The starting design was a nanobody directed against a transcriptional repressor from an Armatimonadota bacterium, possibly just one domain of that protein.

Target sequence: MRNTRQRQVVLDIVRNTSTHPTADWVYEQARQVIPNISLGTVYRLLNRLHEEGLVAQLEVGSRKARFDGNPGDHQHIVCEKCGRIADVPDVIDALATQRIEQTTGFRVSTHRVEWFGVCPECQAQSNRK

Starting nanobody: QVQLVESGGGLVQPRGSLRLSCAASGFLVRFAMVSWYRQAPGKEREMVSTILISIDLKNYSDSVKGRFTISRDNAKNTVYLHMNSLKPEDTAVYYCNALSRSGNPWGQGTQVTVSS

Residues are numbered sequentially along each chain, with no antibody scheme. All structures and binding effects here were computed, and none was measured.

The nanobody sat across a largely helical patch. In CDR2, Leu52, Ile55 and Leu57 covered the target's surface around Arg5, Gln8, Val9 and Ile34, while Ser54 hydrogen-bonded to its Asp12. The target's Gln32 made hydrogen bonds with the binder's Ser35, Tyr37 and, through its backbone, Asn59. The binder's Met33 and Thr50 lay against the neighbouring target Val33. In CDR3, Leu99 rested on the target's Trp25 and Gln29, and Arg101 on its Asn16.

## Mutant 1

Edited by L28Q + N104Q, the binder was predicted to bind more strongly. Position 28 in CDR1 stayed clear of the target with either side chain. In CDR3, Asn104 had made no lasting contact, whereas glutamine, one methylene longer, just reached the target's Trp25 and Gln29. That reach may have helped, though the edits were not separated. Both entered the baseline.

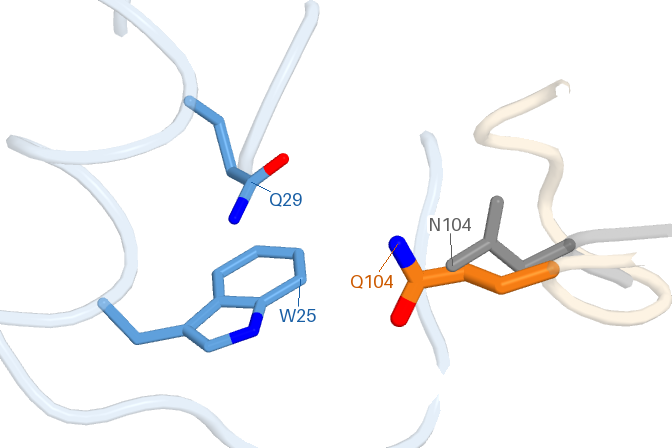
N104Q beside target Trp25 and Gln29, with the old side chain gray, the new one orange and target residues blue. Throughout, dashed lines are the polar contacts of just the one model drawn; some don't hold up in repeat predictions, and the text doesn't count them.

## Mutant 2

For this binder, M33L + S100G was predicted to hinder binding severely. Met33 had lain against the target's Gln29, Gln32 and Val33, and Ser100 had grazed its Asn16 and Thr17. The mutant could not be placed reliably, so its contacts were unknown. Glycine might have loosened CDR3, or branched leucine might have fitted less well. The baseline stood.

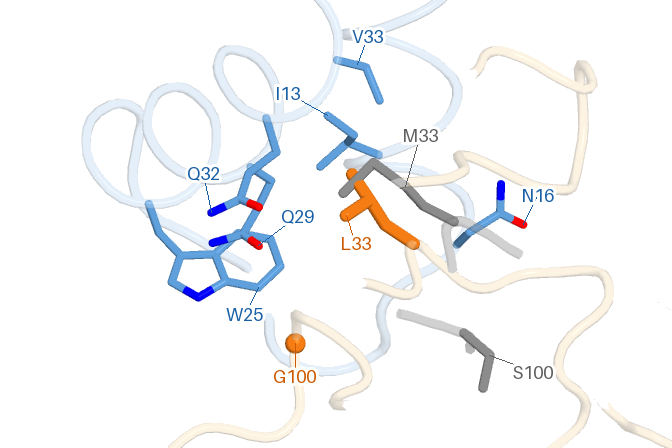
M33L + S100G with target Ile13, Asn16, Trp25, Gln29, Gln32 and Val33.

## Mutant 3

With S100T + Q104M applied, predicted binding persisted essentially unchanged. Thr100 brushed the target's Asn16 and Thr17 as serine had, and Met104 kept glutamine's light contact with Trp25 and Gln29. The binder's Arg101 gained hydrogen bonds involving the target's Arg15 backbone and Ser18, without a net benefit. Neither edit was kept.

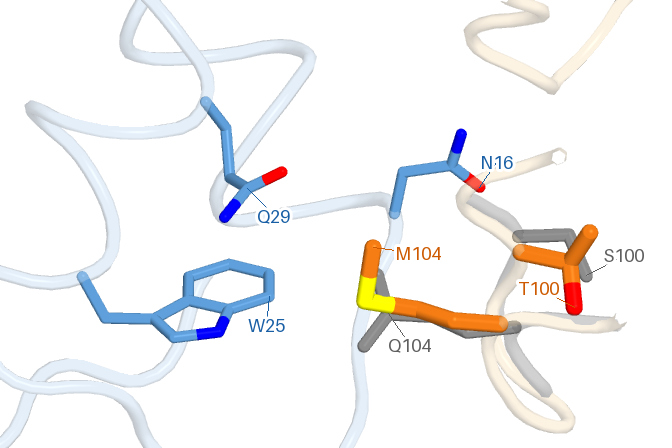
S100T + Q104M near target Asn16, Trp25 and Gln29, with the old binder laid onto the new pose.

## Mutant 4

The computed call on T50S + I55R was far worse, with no dependable binding geometry. Thr50 had contacted the target's Gln32 and Val33, and Ile55 its Gln8. Serine removed a methyl group from the centre of the interface, while arginine brought a long, charged chain to its edge. Either could have been responsible, and both were dropped.

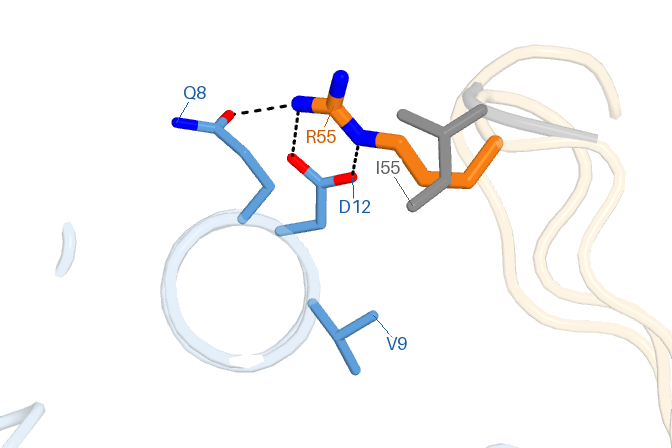
I55R with target Gln8, Val9 and Asp12.

## Mutant 5

Our calculations indicated that L57W + Q104K strongly disfavored complex formation. Leu57 had nestled among the target's Arg5, Val33 and Ile34, while Gln104 had only skimmed Trp25 and Gln29. No convincing pose emerged. An indole too bulky for leucine's place seemed a plausible cause, although the added lysine could not be excluded. The baseline was retained.

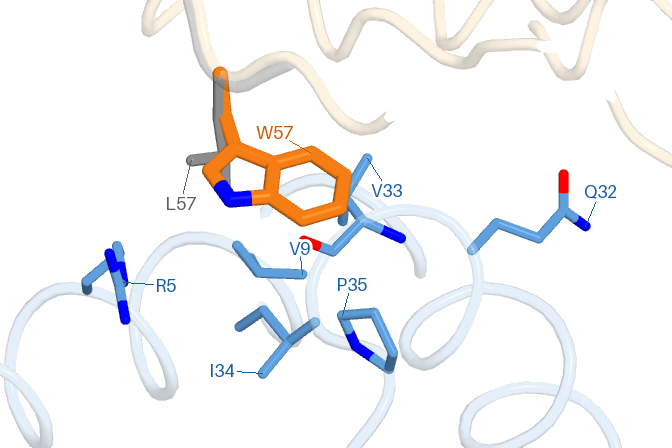
L57W laid onto the earlier design's pose, among target Arg5, Val9 and Gln32 through Pro35.

## Mutant 6

Carrying L52F + I55P, the binder was expected to bind much less strongly and had no credible pose. Leu52 had covered the target's Val9 and Asp12, and Ile55 its Gln8. Phenylalanine may have crowded that helix face, and proline, which restricts the backbone and lacks an amide hydrogen, may have distorted CDR2. Both were discarded.

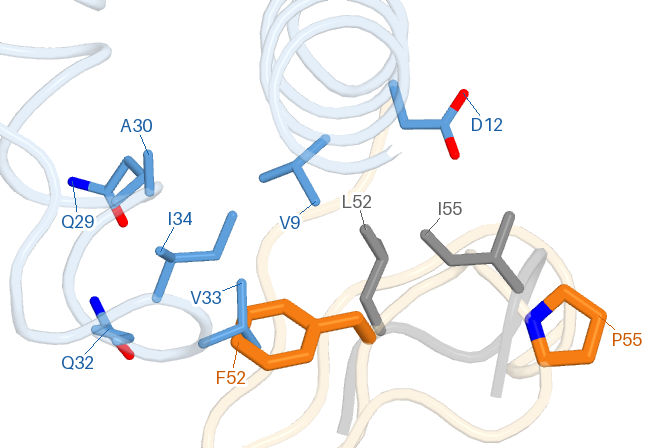
L52F + I55P laid onto the earlier design's pose, near target Val9, Asp12, Gln29 and Val33.

## Mutant 7

S54A + L57Y greatly hindered modelled binding, leaving the placement uncertain. Alanine removed the hydroxyl that had bonded to the target's Asp12. Tyrosine again put an aromatic ring where leucine had met Arg5, Val33 and Ile34. The result was consistent with limited room at position 57, but the missing hydroxyl could also explain it. The baseline stayed.

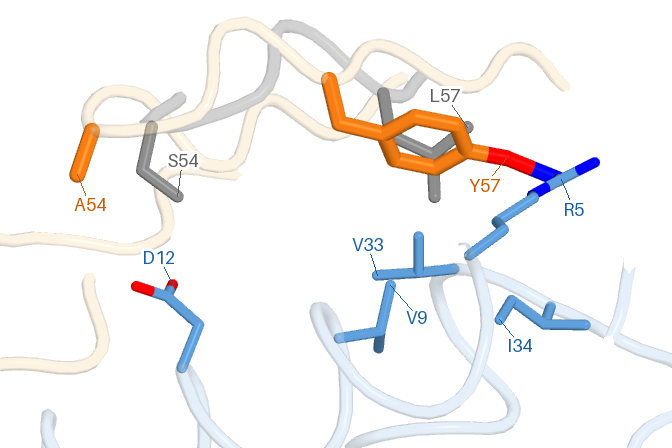
S54A + L57Y with target Arg5, Val9, Asp12, Val33 and Ile34.

## Mutant 8

When L57A + N59T was applied, predicted binding weakened sharply, and no trustworthy complex formed. Alanine removed most of Leu57's hydrophobic surface. Asn59 had bonded to the target's Gln32 backbone and lain against Val33 and Pro35, an arrangement the shorter, branched threonine might not reproduce. Neither edit went forward.

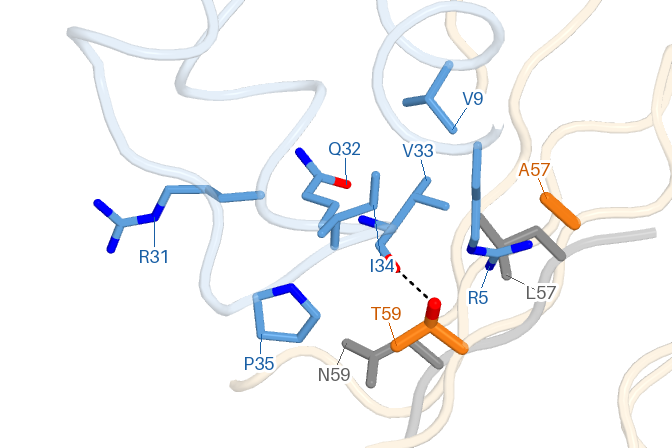
L57A + N59T with target Arg5, Val9 and Arg31 through Pro35.

## Mutant 9

For V29S + S100T, the computed call was far better. Position 29 in CDR1 remained off the target, and Thr100 only grazed its Asn16, so the edited residues' own contacts did not explain the gain.

Their surroundings shifted, however. The binder's Ala32 settled against the target's Asn16, Arg101 bonded to the Arg15 backbone, and Gln104 bonded to Gln29. Meanwhile Phe31 lost its backbone hydrogen bond to Asn16, Leu52 left Asp12, and Ile55 left Gln8. The loops may have seated differently. S100T had been neutral alongside Q104M, so credit could not go to either edit alone. This mutant became the baseline.

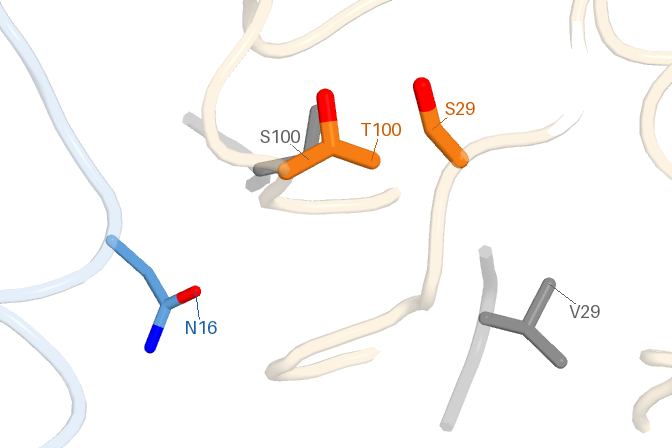
V29S + S100T with target Asn16.

## Mutant 10

The calculations indicated that N59S + L99R heavily disfavored the complex, which had no reliable geometry. Serine was perhaps too short to replace Asn59's bond to the target's Gln32 backbone. Leu99 had been lying against the target's Ile13, Asn16 and Trp25, a largely hydrophobic setting that might accommodate a charge poorly. Both edits were set aside.

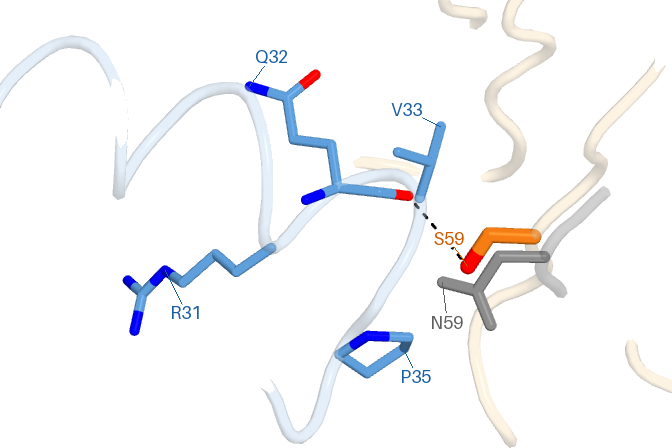
N59S beside target Arg31, Gln32, Val33 and Pro35.

## Mutant 11

With S54R + N59K, the binder was predicted to bind less strongly. Arg54 replaced serine's hydrogen bond to the target's Asp12 with a salt bridge. Lys59 still touched Val33 and Pro35 but lost the Gln32 backbone bond. The binder's Tyr37 also released Gln32, Leu57 left Ile34, and Leu99 left Ile13. Apparently the salt bridge and small gains at Leu52 and Arg101 did not repay these losses. The baseline held.

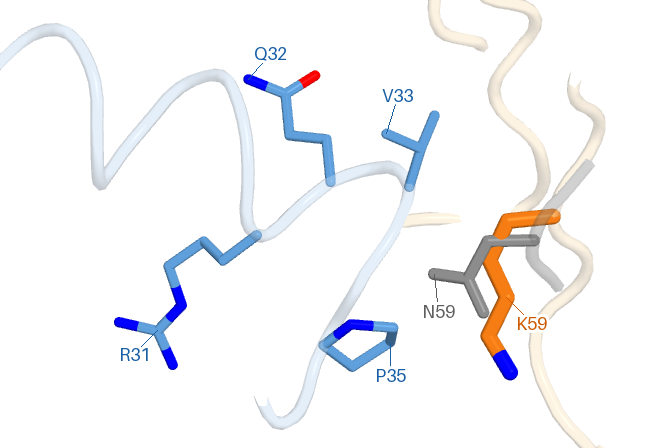
N59K with target Arg31, Gln32, Val33 and Pro35.

## Mutant 12

For this binder, I51S + Q104H hindered predicted binding. Position 51 barely reached the target's Val33 before or after, though isoleucine may have supported CDR2 from within. His104 skimmed Trp25 and Gln29 without glutamine's hydrogen bond. The binder's Leu52 and Ile55 regained their earlier contacts, but Tyr37 again lost the target's Gln32 and Leu57 its Ile34. The edits were not kept.

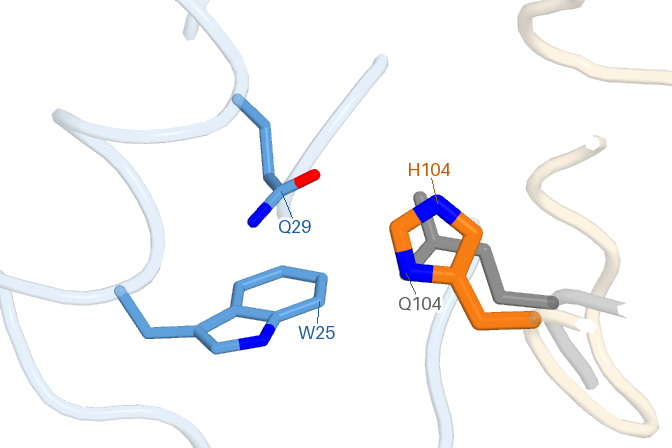
Q104H beside target Trp25 and Gln29.

## Mutant 13

Once M33F + R101M was applied, modelled binding weakened. Phe33 spread over the target's Ile13, Gln29, Gln32 and Val33, where methionine had by then touched only Gln29. Met101 lay against Asn16 and Thr17 but lacked arginine's bond to the Arg15 backbone. The binder's Leu52 gained contacts and Thr50 bonded to the Gln32 backbone, while Asn59 withdrew from Gln32 and Val33. The broader packing seemingly failed to offset those losses, and the baseline remained.

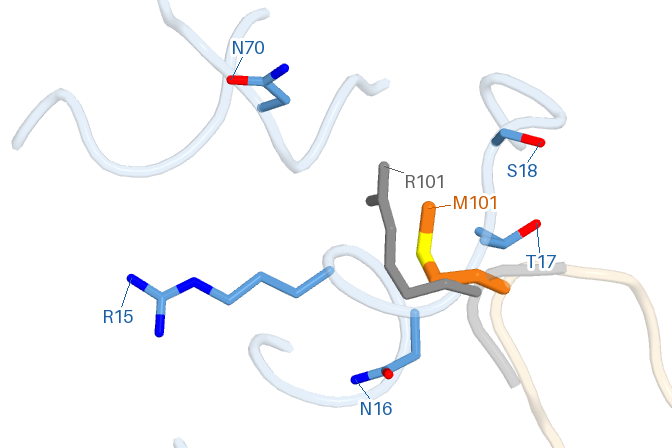
R101M with target Arg15, Asn16, Thr17, Ser18 and Asn70.

## Mutant 14

T50M + L52P drew a computed call of far worse, with no secure placement. Methionine may have been too long for Thr50's place against the target's Gln32 and Val33. Proline removed the leucine that had covered Val9 and could also have bent CDR2. Neither was adopted.

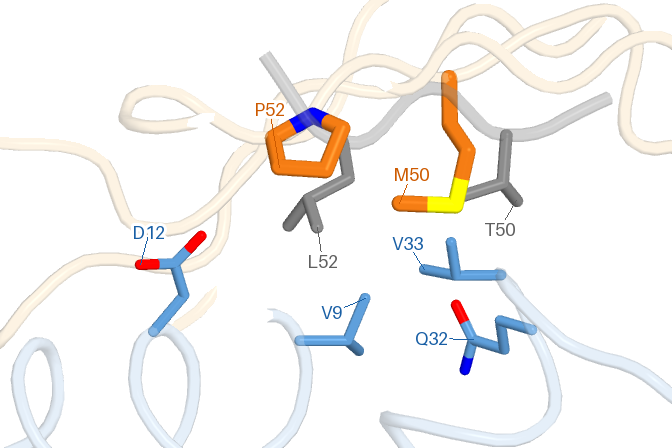
T50M + L52P with target Val9, Asp12, Gln32 and Val33.

## Mutant 15

Our calculations found M33L + L57M roughly neutral toward complex formation. Leu33 kept methionine's contact with the target's Gln29. Met57 retained Arg5 and Val33 while trading Ile34 for Val9, and the binder's Arg101 added a backbone bond to Ser18. Similarly sized aliphatic side chains thus seemed acceptable. This cast suspicion on S100G in mutant 2, although the baseline had differed. The edits were not carried forward.

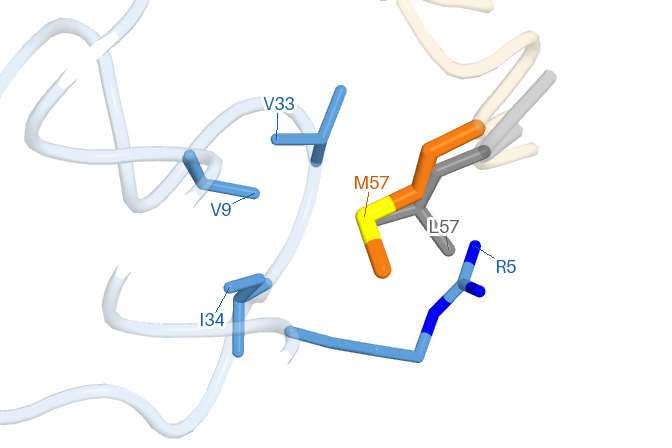
L57M among target Arg5, Val9, Val33 and Ile34.

## What the predictions favor

The best design was mutant 9, carrying L28Q + V29S + S100T + N104Q. Its predicted binding was far better than the start's, though its interface was modelled with only moderate confidence.

Final nanobody: QVQLVESGGGLVQPRGSLRLSCAASGFQSRFAMVSWYRQAPGKEREMVSTILISIDLKNYSDSVKGRFTISRDNAKNTVYLHMNSLKPEDTAVYYCNALTRSGQPWGQGTQVTVSS

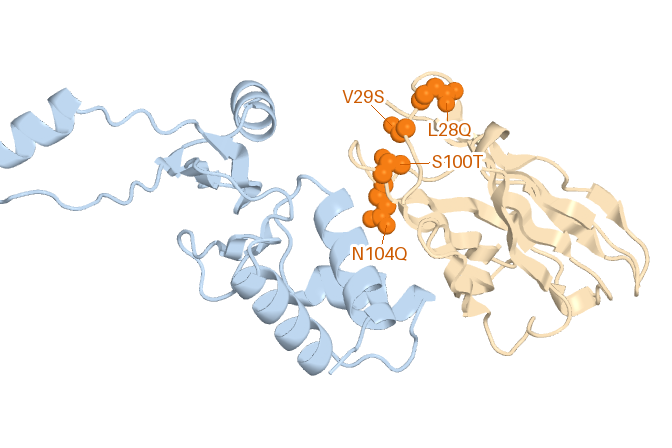
The final complex, with the target pale blue, the binder pale orange and side chains differing from the start as orange spheres.

The predictions favored a binder that kept polar partners around the target's Gln32, namely Ser35, Tyr37 and Asn59, with compact Thr50 against Val33. They favored leucine or methionine at binder positions 33 and 57, Leu52 over the target's Val9, and Leu99 against its Ile13 and Trp25. Around these, the binder's Ser54, Arg101 and Gln104 supplied hydrogen bonds to the target's Asp12, Arg15 backbone and Gln29. The gains came with peripheral edits, polar residues at 28 and 29 together with Thr100 and Gln104.

Because edits always came in pairs, the warnings were tentative. The predictions argued against aromatic rings at 52 or 57, alanine at 57, proline in CDR2, glycine at 100, arginine at 55 or 99, and replacing Thr50 or Asn59.